Side-chain swaps in a minibinder against a Bacillota acyltransferase

The binder covered a patch of helices and loops on a phospholipid/glycerol acyltransferase domain-containing protein from Bacillota, where nonpolar side chains lay among charged ones. All structures and effects on binding were computed, and none was tested by experiment.

Target sequence: MRPIEYDLPRKKQPIFACFKGILRPFRRKPRVVFLGGESEGSCLYLANHANKMGPMTYEMFFPVYHVKWGAHEMLGNYAMRKAYLRDVLYMQKNKMGKNKAAFKAAFEAFFSKYVYRGMKFLPTYPDGRLAKTVKKSVEILENGISLMIFPENSNAGYSDELSEFFSGFVLVAELYRRRHGEDIPVRPVYYHKKKRLIVADVPRTLGEYKAEGRSRDEIAEDFRLKTNDLFRRIESGEFDRP

The 78-residue starting binder: MSRRERAIRRAAREIIRQLRERGARTFNREVYFDVMLENSDRFDDDFLHQVAIVILMEVLGLPREEAREKLREIFRAA

This is the structural model for those sequences.
């Protein structure tokens, strides 16, 4: 029952490419805005999940090639994927009734291994194995590949304003700085479903916070506030077309 | 106690020593994660997981199930 271990991105994923082709006519393409322009090198993006399909929206329409953090259960065998879909994604987060969740999970789990591999998920763990995820994340960034993390606590479901950020992404930025003597740029990203808009904020660095003596949790909290500020700026019409 | 269990406990005590060398008079989750990160290449995934639990059992005086739950709290990532 081991999870599928992430390798560096494959050249070909024809089943996933076919799946995306089937989905594309039914998905409205969001406009994408990069405040201060796109980053030239690899970047750590901190994105809201929006809904169950948020990561697929980023995979299909975010213009930067990226690997994503995702729950290791979705990279496991059929039984693991079915249980996680049923219990966590449908029942816990989506508030779905037990019988409907079981039926949808059984059906979706059949195809989910190709989808999750195609979306380039790197497995995360709620235990000491997270250390290996962090090390692999730095390797990905070192190879010029960007990383997207959805750091919000969504145990109670998804909301427009994010209530808590987990601090795991700070560990990636810290290890990168330790190995290279320079910071990986970190950018909040907000996908606003109703406005069909993705806004990536200006890049920020860990060094700004280290000079202030901030803990990992304090850094994560500041990024949460900045991500929610993007939501409010979007709601205010700041990025609306003239 | 099995050979594996003895190996796990030995590894845990080595890492506890590393935690104490960092000046940790009380448990500090940031120091704990740093030391686990530094030692992560020494162990396969299951061994690392068991070592992480035993460290919490010994440092915090917790029974195994409470230590497992504390570990989940410390390593929440996404």
């Amino acid at each position: 029952m081991r999870p599928i271990e992430y390798d560096l991105p494959r050249k070909k994923q024809p089943i996933f490419a076919c799946f995306k082709g089937i989905l594309r006519p039914f998905r409205r393409k969001p406009r994408v805005v990069f405040l201060g322009g796109e980053s030239e090198g690899s970047c750590l993006y901190l994105a809201n999940h929006a809904n169950k399909m948020g990561p697929m929206t980023y995979e299909m329409f975010f213009p930067v090639y990226h690997v994503k953090w995702g729950a290791h259960e979705m990279l496991g065998n059929y039984a693991m994927r079915k249980a996680y879909l049923r219990d966590v994604l449908y029942m816990q987060k989506n508030k779905m009734g037990k019988n409907k969740a079981a039926f949808k999970a059984a059906f979706e789990a059949f195809f989910s291994k190709y989808v999750y591999r195609g979306m380039k998920f790197l497995p995360t763990y709620p235990d000491g194995r997270l250390a290996k995820t962090v090390k692999k994340s730095v390797e990905i960034l070192e190879n010029g590949i960007s990383l997207m993390i959805f750091p919000e606590n969504s145990n109670a479901g998804y909301s427009d304003e994010l209530s808590e950020f987990f601090s795991g992404f700070v560990l990636v930025a810290e290890l990168y700085r330790r190995r290279h003597g320079e910071d990986i740029p970190v950018r909040p990203v907000y996908y606003h479903k109703k406005k069909r808009l993705i806004v990536a904020d200006v890049p920020r660095t860990l060094g700004e916070y280290k000079a202030e003596g901030r803990s990992r949790d304090e850094i994560a909290e500041d990024f949460r506030l900045k991500t929610n500020d993007l939501f409010r700026r979007i709601e205010s019409g700041e990025f609306d077309r003239p | 106690m099995s050979r594996r269990e003895r190996a796990i406990r030995r590894a845990a005590r080595e890492i506890i020593r590393q935690l104490r060398e960092r000046g940790a008079r009380t448990f500090n989750r940031e120091v704990y994660f740093d030391v686990m990160l530094e030692n992560s290449d020494r162990f396969d995934d299951d061994f690392l997981h068991q070592v992480a639990i035993v460290i919490l059992m010994e440092v915090l005086g917790l029974p195994r199930e409470e230590a497992r739950e504390k570990l989940r709290e410390i390593f929440r990532a996404a």

The binder's second helix ran past the target's Lys135, Leu171 and Arg216, while its third and fourth helices and tail met the stretch from Pro126 to Lys132. Each candidate was compared with the parent sequence, the best design up to that point. Swapped residues always belonged to the binder, and the partners they touched belonged to the target.

The first candidate combined Asp44 to Ile and Ala77 to Ser, both in loops. Asp44 had grazed the target's Lys132, and Ala77 had rested on Trp69 and Leu130. With these swaps, the binder was predicted to grip about as tightly as the parent sequence, which was retained. Ile44 stayed at the fringe and Ser77 kept only Leu130, suggesting that the Trp69 contact mattered little.

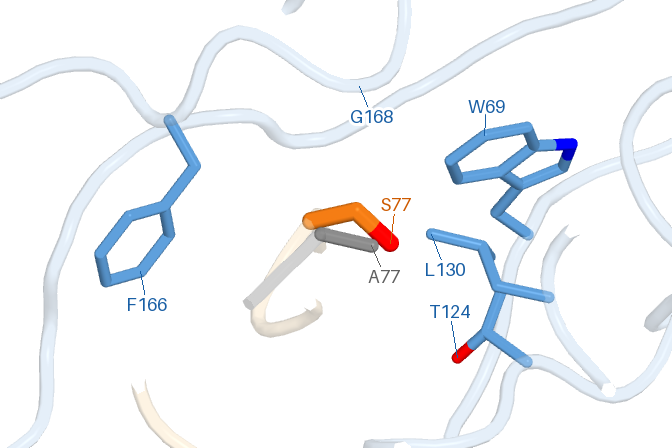
Ala77 to Ser near Trp69 and Leu130, with the old side chain gray, the new one orange and target residues blue. Only one of the repeated predictions is pictured each time, with dashes for its possible hydrogen bonds; the text counts only contacts that most of the models share.

Glu30 to Gly, in the second helix, came with Arg72 to Lys, in the fourth. Glu30 had lain against the target's Ser215 and Arg216, hydrogen bonding with the latter through both backbone and side chain, and Arg72 had touched Pro126. The pair was judged likely to harm binding and was dropped. Both new residues only brushed their partners. Losing the bonds to Arg216 was a plausible cause, although glycine also tends to destabilize helices.

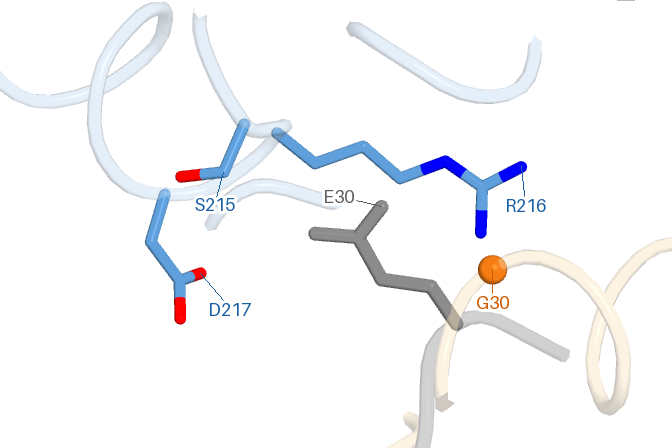
Glu30 to Gly beside the target's Ser215, Arg216 and Asp217.

Phe43 to His changed a loop residue whose backbone bonded to the target's Lys132. The model said this weakened the interface, and Phe43 stayed. His43 kept the bond, though the binder's Asp41 stopped packing against Lys135. The phenyl ring may have supported the binder's own loop, but the contacts gave no firm explanation.

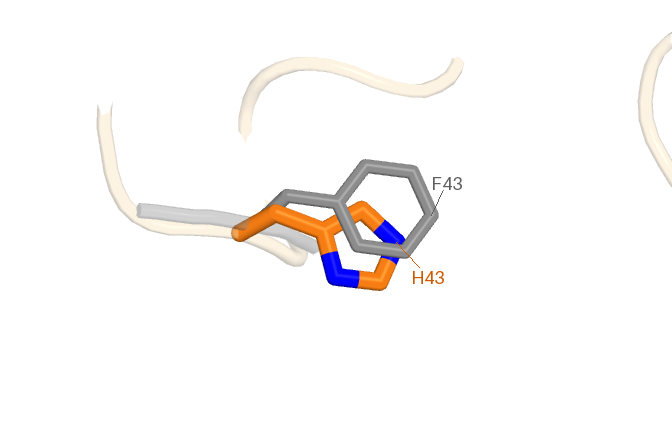
Phe43 to His, with no target residue close enough to be drawn.

Phe33 to Val and Asp34 to Gln altered neighbors in the second helix. Phe33 had leaned on the target's Leu171, and Asp34 had formed a salt bridge with Arg216 while sitting near the like-charged Glu174. The computed grip was looser than that of the parent sequence, so neither swap was kept. Val33 still reached Leu171, but Gln34 merely skimmed Arg178. The lost salt bridge may have contributed, as may valine's poor fit in helices.

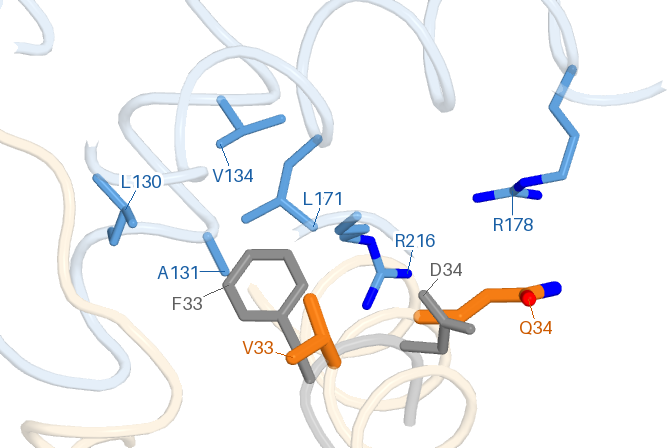
Phe33 to Val and Asp34 to Gln, with the target's Leu171, Arg178 and Arg216.

Glu30 to Pro was paired with Arg76 to Leu. Glu30 had bonded to the target's Arg216, and Arg76, in the tail, had lain on Phe166. The pair was expected to be highly detrimental to binding and was discarded. The model could not place this binder reliably. Proline lacks a backbone amide hydrogen and can distort a helix, making it the likelier cause, though it was not tested alone.

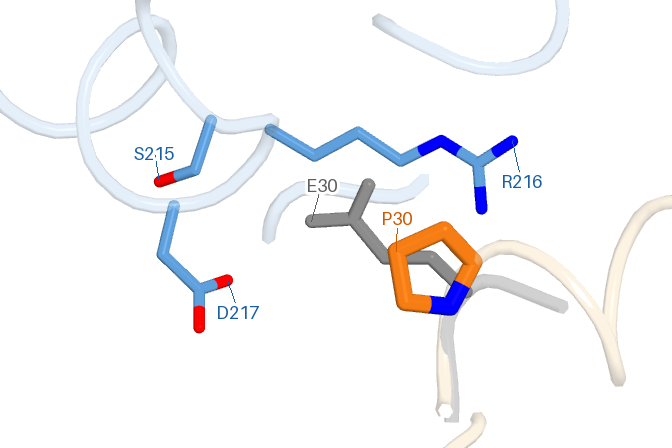
Glu30 to Pro next to the target's Ser215, Arg216 and Asp217.

Another candidate joined Asp34 to Glu with Phe75 to Tyr. Asp34 had paired with the target's Arg216, and Phe75, in the tail, had covered Pro126, Asp127, Gly128 and Leu130. The modeled interface weakened, and the parent sequence stood. The binder's position was too uncertain for new contacts to be read. A longer acid might have crowded Glu174, or the added hydroxyl might have fitted poorly.

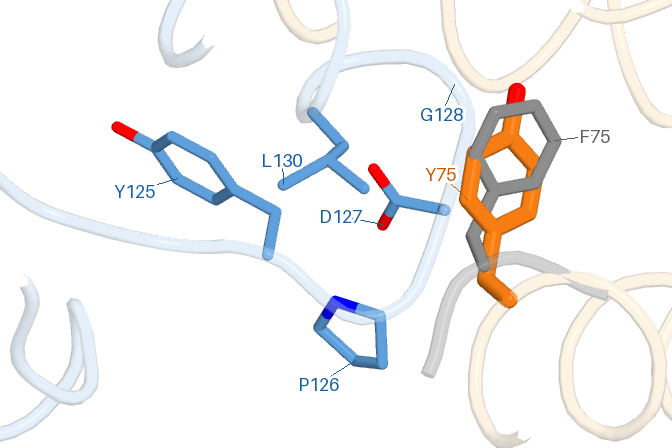
Phe75 to Tyr by the target's Pro126, Asp127, Gly128 and Leu130.

Phe33 to Tyr and Arg72 to Leu replaced residues that had rested on the target's Leu171 and Pro126, respectively. The binder was predicted to hold on more loosely, and both swaps were set aside. Again no dependable arrangement emerged, so the loss could not be traced to either position.

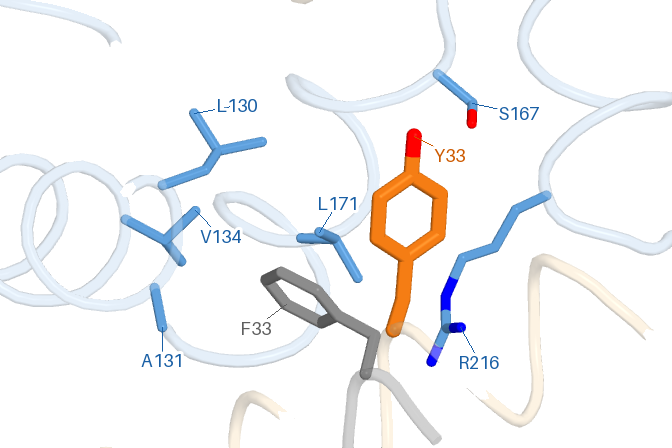
Phe33 to Tyr among the target's Leu130, Val134, Leu171 and Arg216.

Arg29 to Val changed a second-helix residue that had formed a salt bridge with the target's Asp217. The swap was probably detrimental to binding, and Arg29 remained. Val29 found no lasting partner. Because this swap came alone, it suggested that a long, positive side chain reaching Asp217 was useful.

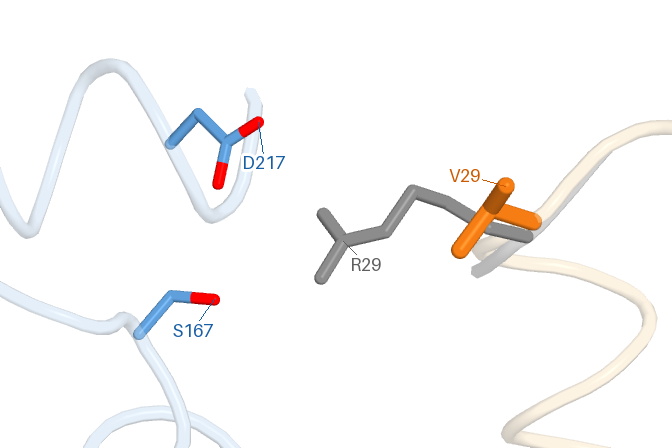
Arg29 to Val near the target's Ser167 and Asp217.

Phe33 to Gln exchanged the ring lying on the target's Leu171 for an amide. The model said this greatly strengthened the interface, and the candidate became the parent sequence. Gln33 still lay against Leu171 and added a hydrogen bond to Arg216, while the binder's Ala77 picked up Thr124. Glutamine seemed to suit the boundary between a leucine and an arginine, offering methylene groups to one and a polar tip to the other.

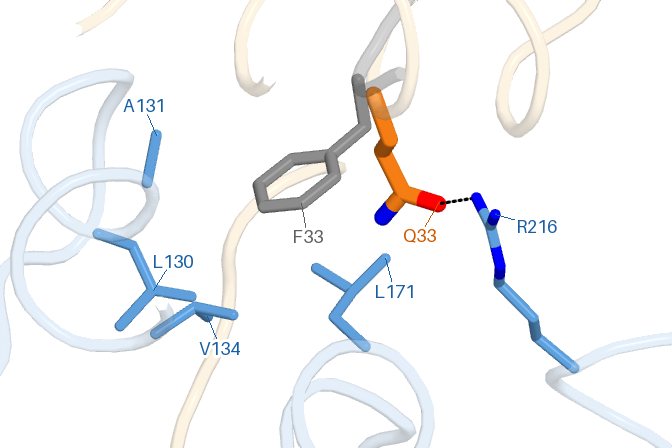
Phe33 to Gln with the target's Val134, Leu171 and Arg216.

Glu30 to Asp shortened the acid that had touched the target's Ser215 and bonded to Arg216. The predicted grip was about as tight as before, and Glu30 was left in place. Asp30 gave up Ser215 but preserved the hydrogen bonds with Arg216, and the binder's Arg29 gained one to Ser167. Those preserved bonds, absent with glycine, apparently mattered more than side-chain length.

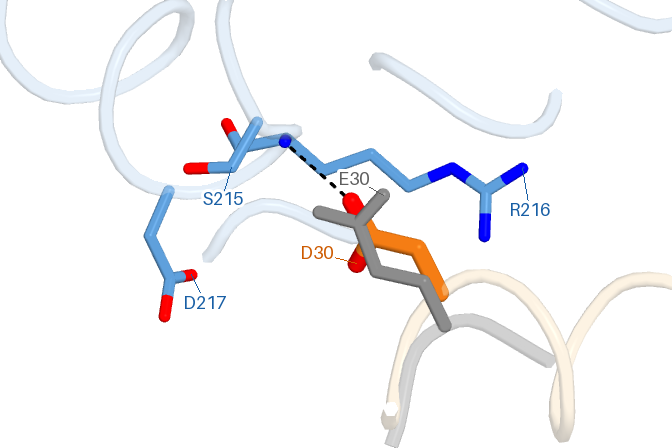
Glu30 to Asp alongside the target's Ser215, Arg216 and Asp217.

Ser40 to Ala, in the second helix, accompanied His49 to Asn, in the third. Ser40 had hydrogen bonded to the target's Lys135, and His49 had touched Asp127. The pair was judged likely to benefit binding, and both swaps entered the parent sequence. Ala40 nestled against Ala131 and Lys135, while Asn49 kept Asp127 and bonded to the backbone of Gly128. The gain could have come from the small nonpolar contact, alanine's preference for helices or the new bond.

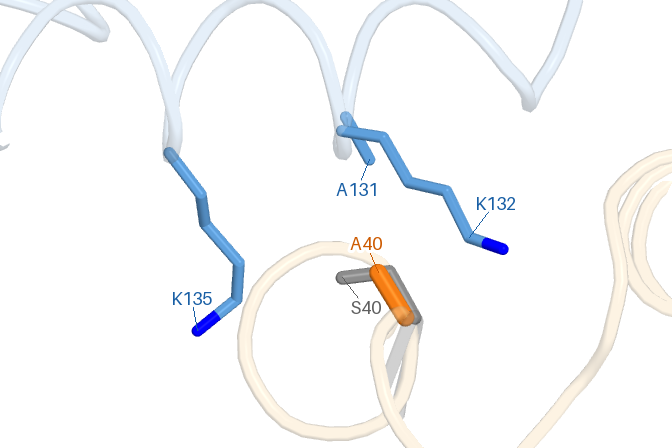
Ser40 to Ala facing the target's Ala131, Lys132 and Lys135.

Gln33 to Tyr put a ring where the amide had touched the target's Leu171 and bonded to Arg216. The modeled interface became much weaker, so Gln33 stayed. Tyr33 pressed on both partners without making the hydrogen bond. The binder's Glu30 gained a salt bridge with Arg216 but lost its bond to that residue's backbone. The site appeared to favor a flexible, well-placed amide over aromatic bulk.

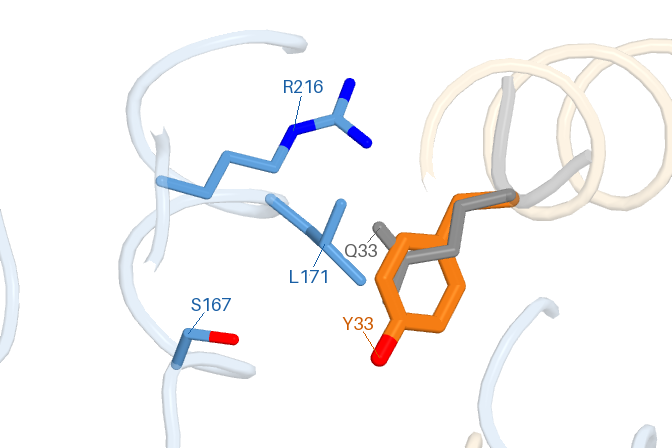
Gln33 to Tyr near the target's Ser167, Leu171 and Arg216.

Leu71 to Val and Phe75 to Leu trimmed side chains in the fourth helix and tail. Both had touched the target's Asp127, and Phe75 by then also reached Leu130 and Leu171. A looser grip was predicted, and the pair was dropped. Val71 kept Asp127, while Leu75 kept Asp127 and Leu130 but fell short of Leu171. The smaller residues probably filled this area less completely.

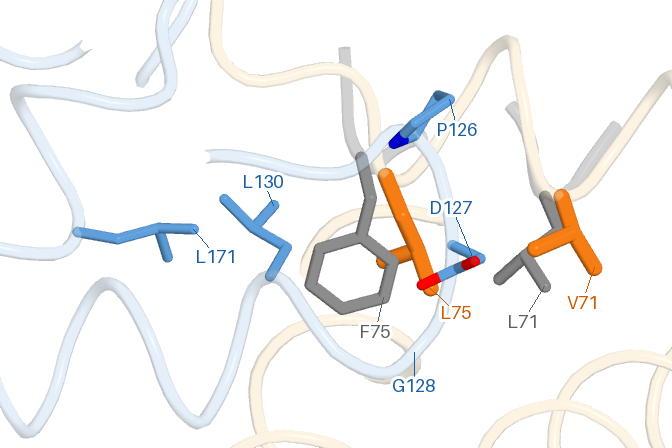
Phe75 to Leu and Leu71 to Val, with the target's Asp127, Leu130 and Leu171.

Asp44 to Tyr was tried with Asn49 to Arg. Asp44 had grazed the target's Lys132, and Asn49 had touched Asp127 and bonded to Gly128. The pair was expected to be neutral for binding, and the parent sequence was unchanged. Tyr44 remained peripheral, as isoleucine had. Arg49 lost the Gly128 bond and lay against Asp127 and Arg129, where added packing may have offset that loss and the nearby positive charge.

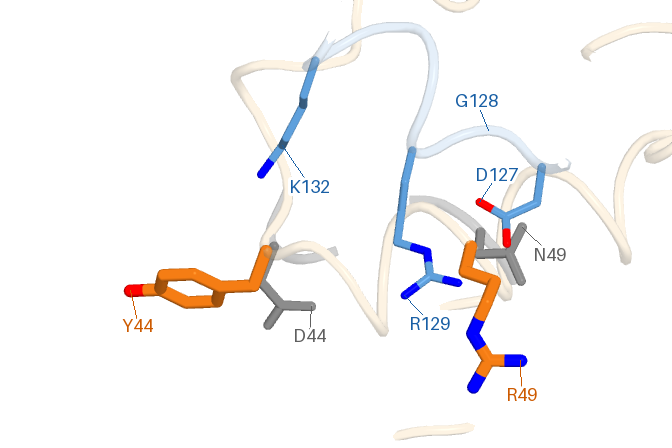
Asn49 to Arg and Asp44 to Tyr, near the target's Asp127, Arg129 and Lys132.

Asp45 to Leu and Asn49 to Lys both fell in the third helix. Asp45 had touched the target's Arg129 and formed a salt bridge with Lys132, while Asn49 had met Asp127 and Gly128. The model said the interface strengthened, and this became the parent sequence. Leu45 settled against Tyr125, Arg129 and Lys132, Lys49 lay along Arg129 despite their like charges, and the backbone of the binder's Ala40 bonded to Lys132. Covering the ring and the long carbon chains of these target residues may have outweighed the salt bridge, though neither swap was isolated.

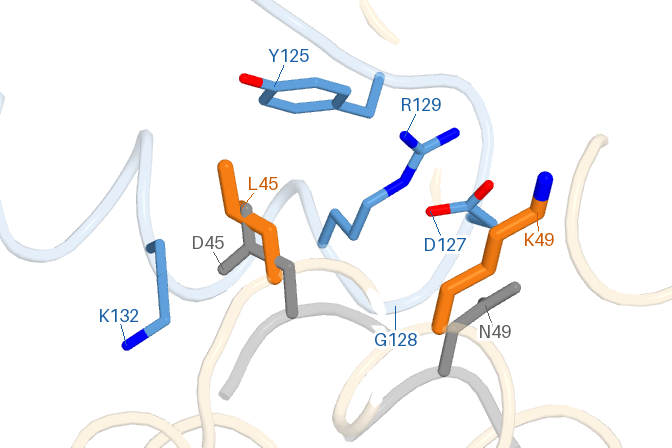
Asp45 to Leu and Asn49 to Lys, by the target's Tyr125, Arg129 and Lys132.

Met36 to Phe, in the second helix, came with Leu48 to Asp, in the third. Met36 had brushed the target's Ala131, and Leu48 had sat against Gly128, Arg129 and Lys132. The binder was predicted to grip far more loosely, and the candidate was discarded. Neither new residue held a stable contact, the binder shifted, and its Ala40 and Phe43 lost their backbone bonds to Lys132. Position 48 seemed to need nonpolar packing even beside positive residues, although the ring at 36 could also have disturbed the fit.

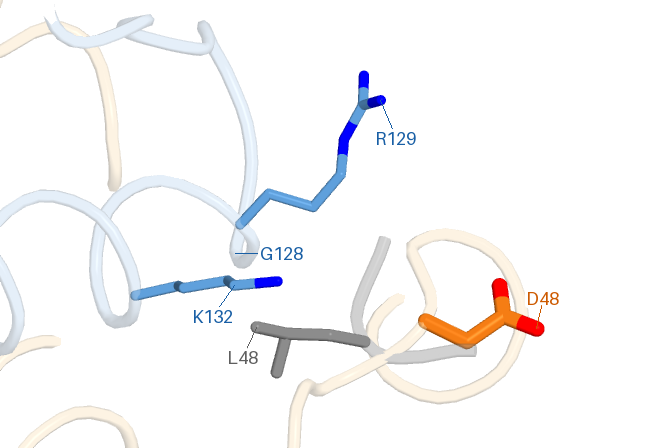
Leu48 to Asp opposite the target's Gly128, Arg129 and Lys132.

Asp34 to His was combined with Lys49 to Tyr. Asp34 now formed salt bridges with the target's Arg178 and Arg216, and Lys49 lay along Arg129. The pair was likely detrimental to binding and was not kept. His34 touched and hydrogen bonded to Arg178, and Tyr49 rested on Asp127 and Arg129. Both like-charge pairings disappeared, but that relief may not have repaid the lost salt bridges.

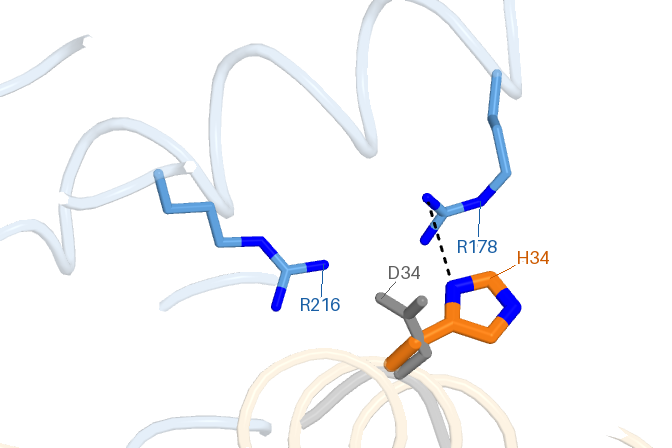
Asp34 to His with the target's Arg178 and Arg216.

The best design overall came from the Asp45 to Leu and Asn49 to Lys candidate. It differed from the start by Phe33 to Gln, Ser40 to Ala, Asp45 to Leu and His49 to Lys. Its predicted binding was far better than the starting binder's, and its interface was modeled with confidence.

Final sequence: MSRRERAIRRAAREIIRQLRERGARTFNREVYQDVMLENADRFDLDFLKQVAIVILMEVLGLPREEAREKLREIFRAA

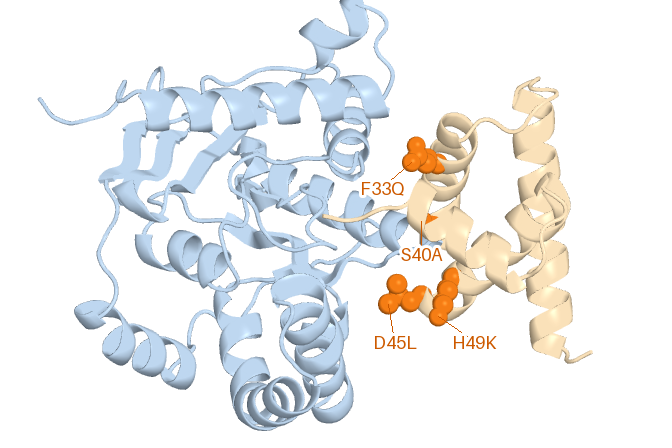
The whole final complex, with the target pale blue, the binder pale orange and the side chains that differ from the start as orange spheres.

Around the target's Arg216, the predictions favored precise polar contacts from the binder's second helix: arginine at 29 for Asp217, either acid at 30, glutamine at 33 between Leu171 and Arg216, and aspartate at 34 for Arg178 and Arg216. Gln33 had the clearest support. Along the target's Tyr125 to Lys135, they favored nonpolar packing from the binder's Ala40, Leu45, Leu48, Leu71 and Phe75, with Phe43 retained in the loop. Binder Leu37 and Asp41 also lay in this interface but were never varied, while positions 44 and 49 appeared more tolerant.

The predictions argued against aromatic rings at binder position 33, valine at 29 and histidine at 43. With less certainty, since these swaps came in pairs, they also disfavored glycine or proline at 30, replacing Asp34, placing an acid at 48 and shrinking the side chains at 71 and 75.